# A nanobody interface on a Streptomyces acyl carrier protein

## The starting design

The starting design is a 123-residue nanobody directed at an acyl carrier protein from Streptomyces. Every structure here is predicted, and every binding outcome is inferred from those structures rather than measured. Residues are numbered sequentially along each chain, not by an antibody scheme.

Target: MATTASHLIEILSHKFDLGDHITPTTPFTDLDLDSLVLVELAVILSRTYGVPVDESELAEAGTVDEVVALLATKRTAAA

Starting design: QVQLVETGGGLVQAGGSLRLSCVASGGTSGILAMGWFRQAPGKERDFVAGIFLRTGVTYYQDSVKGRFTISRDNAKNTVYLQMNSLKPEDTAVYYCKAVSRASDSYSDTDDVWGRGTLVTVSS

Here is the predicted structure of the unmutated complex.
């Protein structure tokens, strides 16, 4: 099964077309993320992983790794 | 492996305050985030608050915003939950959780739970 990190990288690379070499530690400040992308990502992640996430939380996480940690700290069951 | 110990639970009257502590030990350098959950009798364990350990940025369940504050002391590997304006509905066992990068390439995270500390809020 693909990891949450790999799924996030696929969304950023393909759905939002932000580059082909994104890693879990790539800072979001190195990407052309705007607030509309972050809002849409928050909707996608909230629906996919069943926890509420908003744009400001994603911006403050700042990397794929930290977004994965954000999701994990909000979930009660192991993924 | 990481171990978590919660302290600070107890009996408090409604409107009162209580401060919980969670001390992490073992392998703590890999922890990305920590948080608090609570479980009332007969209910599911619910998220309360979390904090990114790298940045100190905090996030909260809506029902506790403005009343609860999560904070950290990285030098002591300790996370705190300051609970103010307590209500009987806050009665629960409070669990600390730590989230680390997975030790293998096939997992998202390694999650560790504390044993919990009971908070009872009387009317």
């Amino acid at each position: 099964m693909a990891t949450t990190a790999s799924h996030l990288i696929e969304i950023l690379s393909h759905k939002f077309d932000l580059g082909d070499h994104i890693t879990p530690t790539t800072p979001f400040t190195d990407l052309d993320l705007d607030s509309l992308v972050l809002v849409e990502l928050a909707v996608i992640l909230s629906r996919t992983y069943g926890v509420p996430v908003d744009e400001s939380e994603l911006a403050e996480a700042g990397t794929v790794d930290e977004v994965v940690a954000l999701l994990a700290t909000k979930r009660t069951a192991a993924a | 492996q990481v171990q978590l110990v919660e302290t600070g639970g107890g009996l408090v009257q409604a409107g009162g305050s209580l401060r919980l502590s969670c001390v992490a030990s073992g392998g703590t350098s890999g922890i990305l985030a920590m948080g608090w959950f609570r479980q009332a009798p007969g209910k599911e364990r619910d998220f309360v608050a979390g904090i990114f350990l790298r940045t100190g940025v905090t996030y909260y369940q809506d029902s506790v915003k403005g009343r609860f504050t999560i904070s950290r002391d990285n030098a002591k590997n300790t996370v705190y939950l300051q609970m103010n304006s307590l209500k009987p509905e806050d009665t629960a066992v409070y669990y600390c959780k730590a989230v680390s990068r997975a030790s293998d390439s096939y997992s998202d995270t390694d999650d560790v739970w504390g044993r919990g500390t009971l908070v009872t809020v009387s009317s």

The nanobody lies mainly along the target's C-terminal helix and the loop that follows it. Its CDR2 covers target E57, E60, A61, E66 and L70, while framework residues F37, F47 and W113 meet target T73 to T76. CDR1 touches target A69, and CDR3 crosses the helix to reach target T3 and T4.

## CDR2 along the helix

Round 1 tests R54Y. Binder R54 forms a salt bridge with target E66 and a hydrogen bond to the backbone of target A61. As a variant of the parent (the best design so far), R54Y is a weaker predicted binder. It has no reliable pose, but losing the positive charge beside E66 is a likely cause.

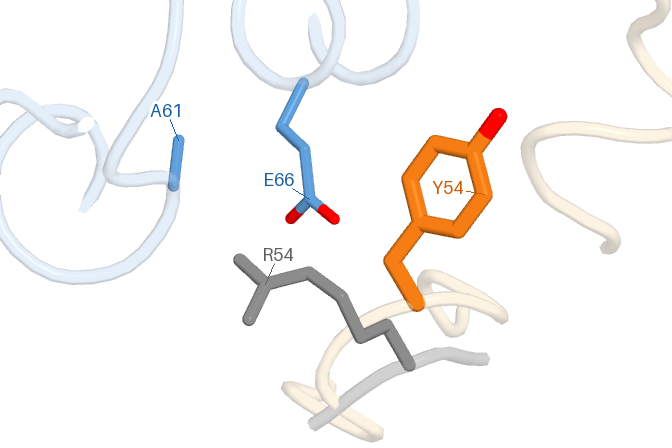
R54Y beside target A61 and E66, with the old side chain gray, the new one orange and target residues blue. In every panel, a dashed line is a polar contact in that particular model; only those that persist from model to model count as bonds in the text.

Round 2 tests Y59N, replacing a ring that lies against target E57, L70, T73 and K74 and hydrogen-bonds to T73. Placed in the parent, the swap shifts predicted binding very unfavorably. Its contacts are uncertain, though asparagine is probably too short to cover this patch.

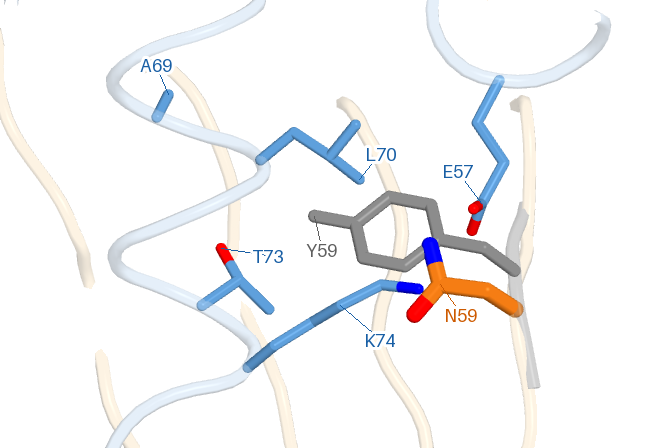
Y59N with target E57, L70, T73 and K74.

## The CDR3 and CDR1 contacts

Round 3 combines Y106E and D108N in CDR3. Y106 grazes target T3, while D108 rests on target T3 and T4 and hydrogen-bonds to both the backbone and side chain of T4. The pair lowers predicted affinity and leaves the pose unsettled. Weakened bonds to T4 could explain this, but neither swap is isolated.

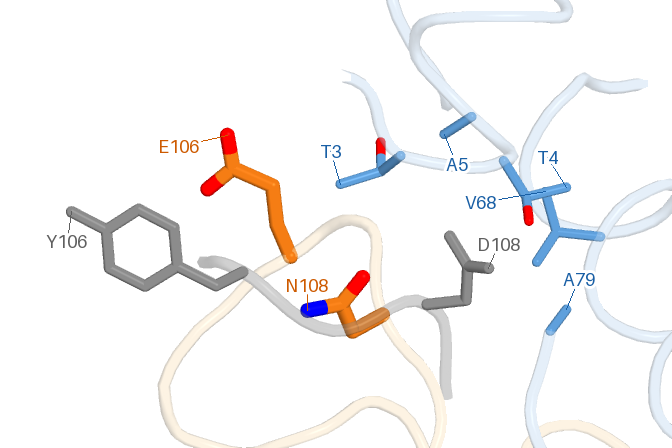
Y106E and D108N near target T3, T4 and V68.

Round 4 tests L32F in CDR1, where leucine touches target A69. The variant is predicted to be a much weaker binder, and no dependable complex emerges. Because alanine lets the binder come close to the helix backbone, there may be too little room for a ring.

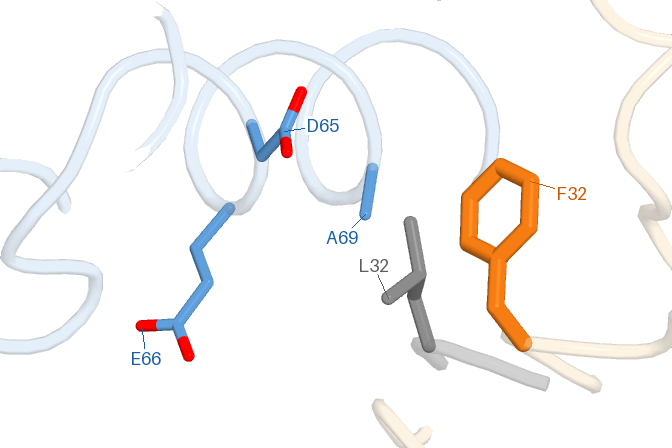
L32F with target D65, E66 and A69.

Round 5 tests S107N, at a CDR3 serine that brushes target T3. The swap leaves predicted binding about where it was and is not kept. N107 makes no lasting contact with the target, suggesting that this position contributes little.

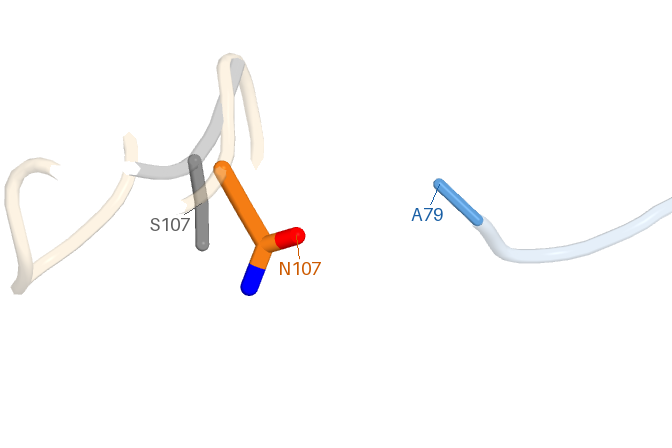
S107N with target A79.

Round 6 tests D111L, at a CDR3 aspartate in marginal contact with target A72. The swap lowers predicted affinity. The variant cannot be placed with confidence, and so faint an original contact does not explain the loss.

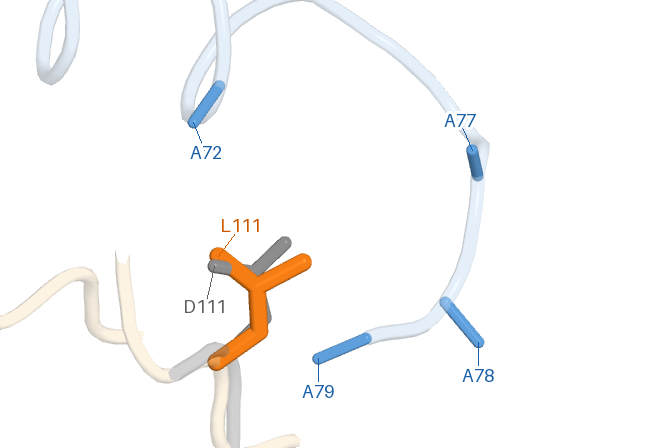
D111L with target A72, A77, A78 and A79.

Round 7 tests D108S alone, changing the aspartate that hydrogen-bonds to target T4. This variant is a weaker predicted binder than the parent, with an uncertain pose. Serine can form hydrogen bonds, but it may lack the reach or charge needed here.

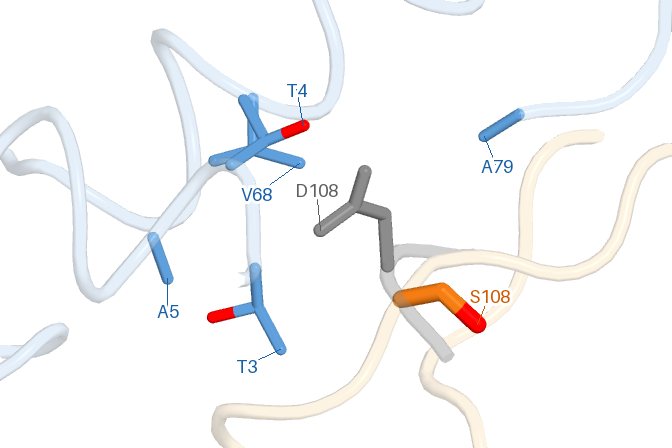
D108S with target T3, T4, A5 and V68.

## The helix face and the surrounding loops

Round 8 pairs L32Y with F52V. Binder L32 touches target A69, and binder F52 sits against target A61, E66 and L70. Together the swaps shift predicted binding sharply downward, leaving no trustworthy pose. Tyrosine may crowd the helix, as proposed for L32F, so the effect of valine cannot be separated.

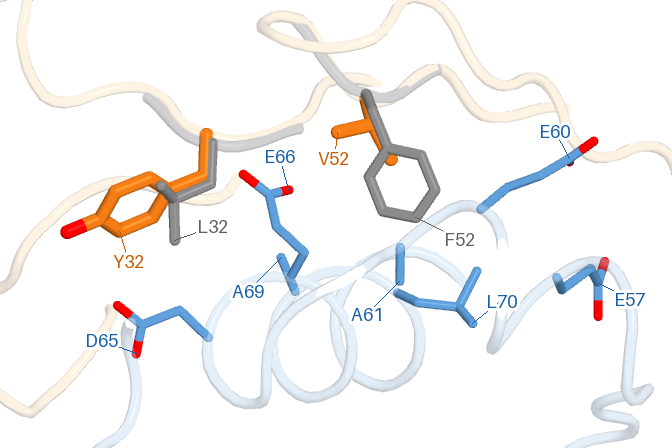
L32Y and F52V laid onto the parent's pose, near target A61, E66, A69 and L70.

Round 9 tests D108Q, again at the contact with target T3 and T4. It greatly lowers predicted affinity, and the new contacts are unresolved. Every neutral replacement at this position belongs to a poorer design, suggesting a need for the carboxylate. Target T4 lies at the start of a helix, where exposed backbone NH groups suit a negative charge.

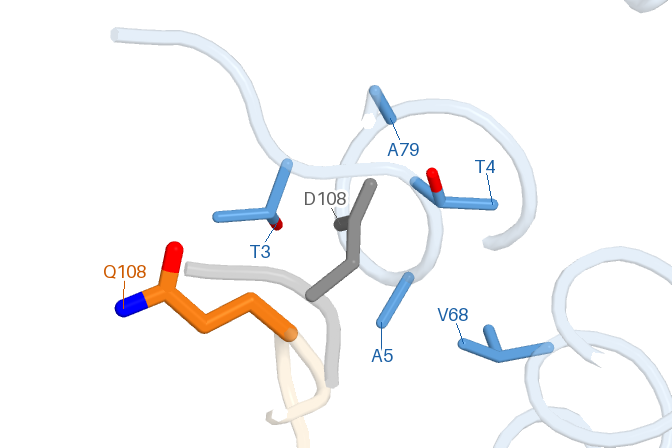
D108Q with target T3, T4, A5 and V68.

Round 10 combines T28I in CDR1 with S105G in CDR3. T28 has no stable target contact, and S105 only skims target T3. The variant is predicted to be about as effective a binder as the parent, which stays. Neither new residue engages the target, and a contact gained between binder R45 and target T76 brings no clear benefit.

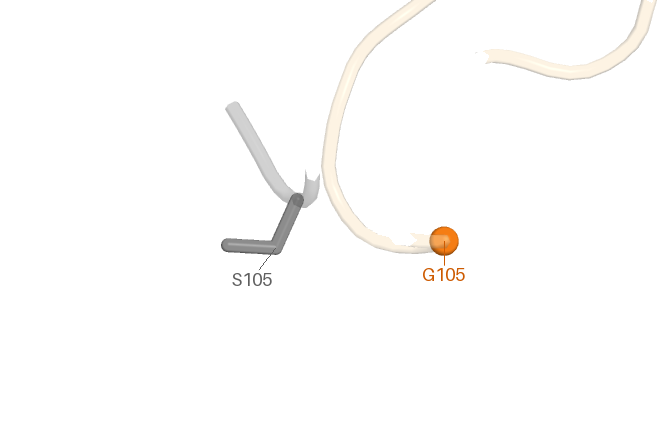
S105G with the parent laid onto the new pose, and no target residue close enough to draw.

Round 11 combines R54K with K97T. Binder R54 engages target A61 and E66, while K97 in CDR3 hydrogen-bonds to the backbone of target A72 and R75. The pair shifts predicted binding very unfavorably, with no settled pose. Threonine probably cannot reach those backbone carbonyls, and lysine keeps arginine's charge without its geometry, so either swap could be responsible.

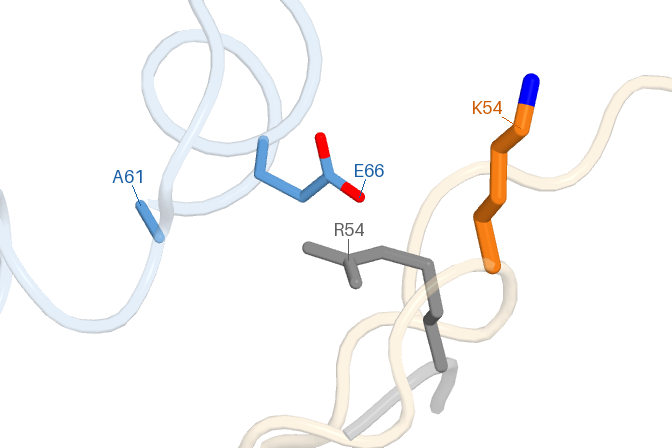
R54K with target A61 and E66.

Round 12 tests V99L, at a CDR3 valine seated on target A69, A72 and T73. The swap sharply lowers predicted affinity. No reliable structure shows why, but the longer leucine may push the loop off this shallow surface.

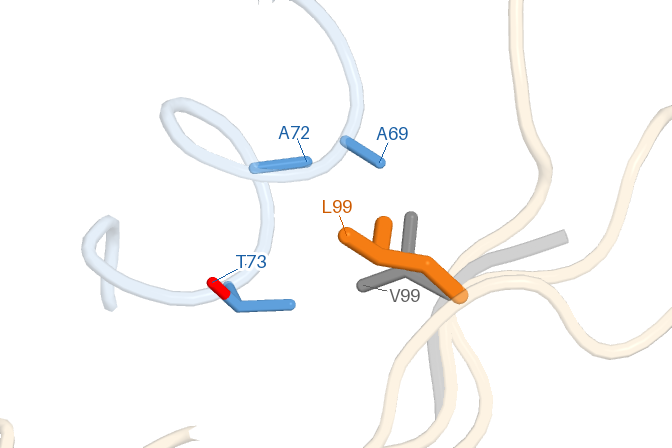
V99L laid onto the parent's pose, with target A69, A72 and T73.

Round 13 combines Y59D and S107Y. Binder Y59 spans target E57, L70, T73 and K74, whereas S107 just reaches target T3. The variant is a far weaker predicted binder, and its placement is doubtful. By analogy with Y59N, losing the ring is the likelier cause, perhaps worsened by repulsion from target E57, although S107Y may contribute.

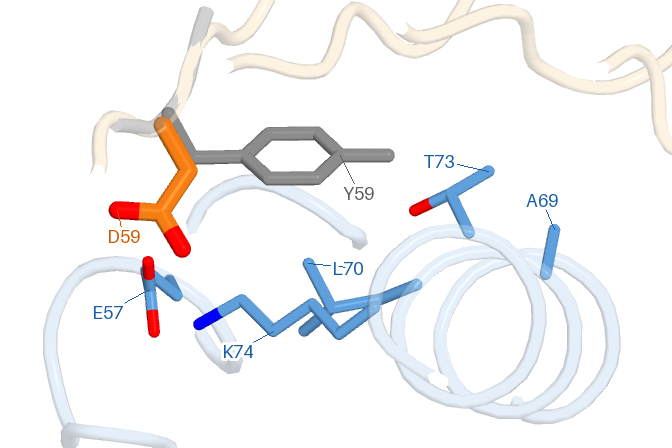
Y59D laid onto the parent's pose, with target E57, L70, T73 and K74.

Round 14 tests Y106W, at the tyrosine that lightly touches target T3. Predicted binding stays about where it was, and the parent is retained. W106 now lies against target M1, but a contact with a probably mobile chain end may be worth little.

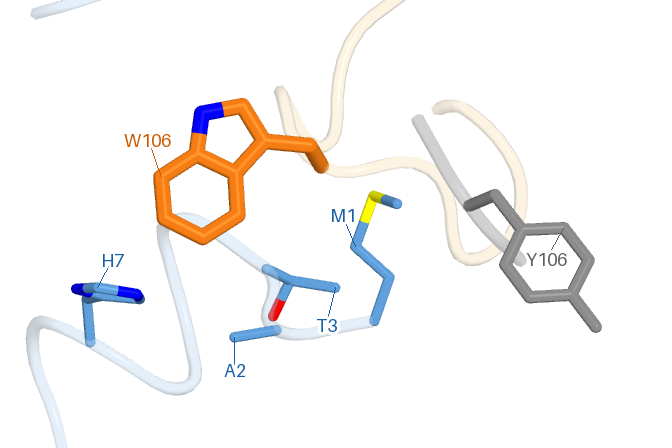
Y106W with the parent laid onto the new pose, near target M1, A2, T3 and H7.

## CDR2 packing and the CDR3 flank

Round 15 tests F52L, replacing the ring that meets target A61, E66 and L70. The swap greatly raises predicted affinity, and the variant becomes the parent. L52 keeps target A61 and L70 and trades E66 for A69. The smaller, flexible side chain seems to fit this nonpolar patch better than a rigid ring does.

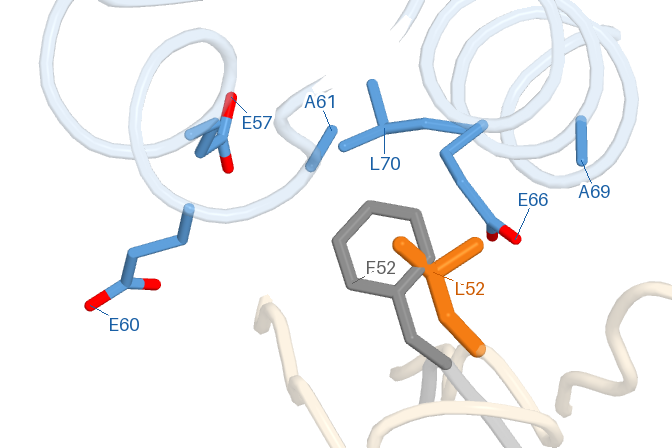
F52L with target A61, E66, A69 and L70.

Round 16 adds Y59W and S105N to this parent. Y59 still contacts target E57, L70, T73 and K74, while S105 has no persistent contact. The variant is a much weaker predicted binder and is dropped. W59 keeps L70, T73 and K74, including a hydrogen bond to T73, but loses E57, and N105 stays unengaged. Elsewhere, binder A33 and V99 gain target A69, binder R54 gains a bond to the target A61 backbone, and binder F37 loses target K74. The bulkier indole may alter the seating, though the contacts do not explain so large a drop.

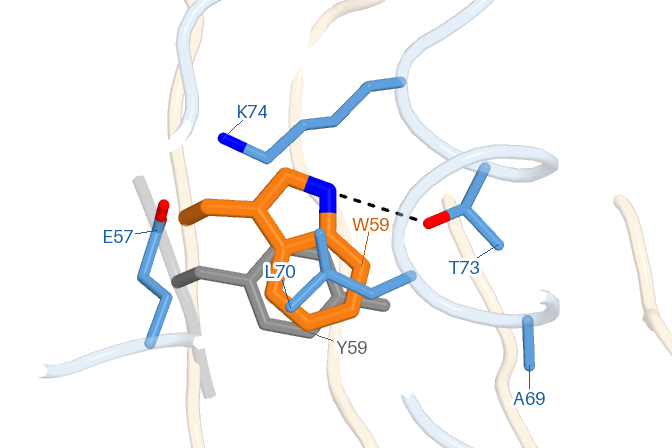
Y59W with target E57, L70, T73 and K74.

Round 17 combines T55V and D111E. Binder T55 makes no consistent contact, and D111 only grazes target A72. Placed in the parent, the pair shifts predicted binding favorably, and both swaps are kept. V55 rests against target E66. E111 forms a salt bridge with target R75 and touches target A78, while binder T109 gains a hydrogen bond to R75. Glutamate's extra methylene plausibly brings the charge within reach of R75, an interaction that leucine in round 6 could not offer. The gain cannot be assigned to either swap alone.

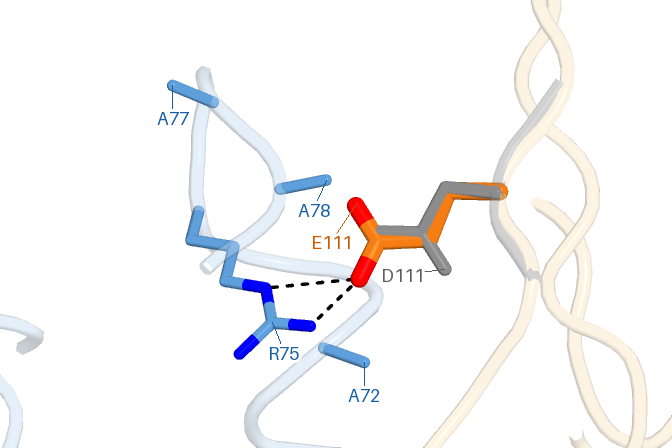
D111E with target A72, R75, A77 and A78.

## The whole interface

The best design carries F52L, T55V and D111E. It is predicted to bind far better than the start, with a confidently modelled interface.

Final design: QVQLVETGGGLVQAGGSLRLSCVASGGTSGILAMGWFRQAPGKERDFVAGILLRVGVTYYQDSVKGRFTISRDNAKNTVYLQMNSLKPEDTAVYYCKAVSRASDSYSDTDEVWGRGTLVTVSS

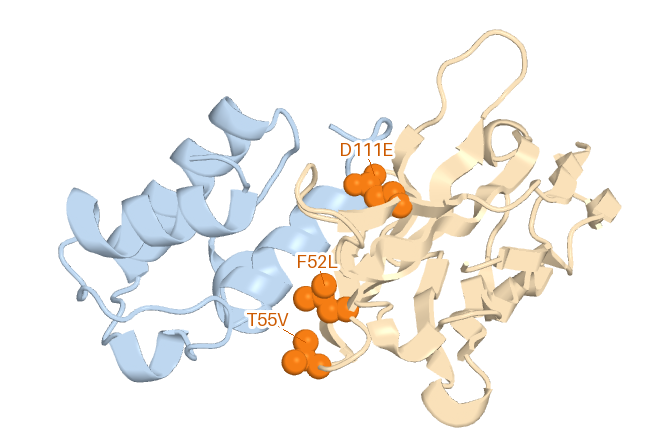
The final complex, with the target pale blue, the binder pale orange and the side chains that differ from the start as orange spheres.

The predictions favor closely sized aliphatic side chains against the target's alanine-rich helix face: leucine at binder positions 32 and 52, and valine at 99. They favor tyrosine at 59 over target L70, T73 and K74. Framework F37, F47 and W113 continue that aromatic cover toward target T76, although no swap tests them.

Around this core, the favored design places binder R54 against target E66, binder K97 on the backbone at the helix end, and binder D108 on target T4. Valine at 55 and a glutamate at 111 that reaches target R75 are favored as a pair.

The predictions argue against added bulk at binder positions 32 and 99, replacing the tyrosine at 59, and removing the charge at 54, 108 or 111. Binder positions 28 and 105 to 107 tolerate some swaps but show no predicted gain.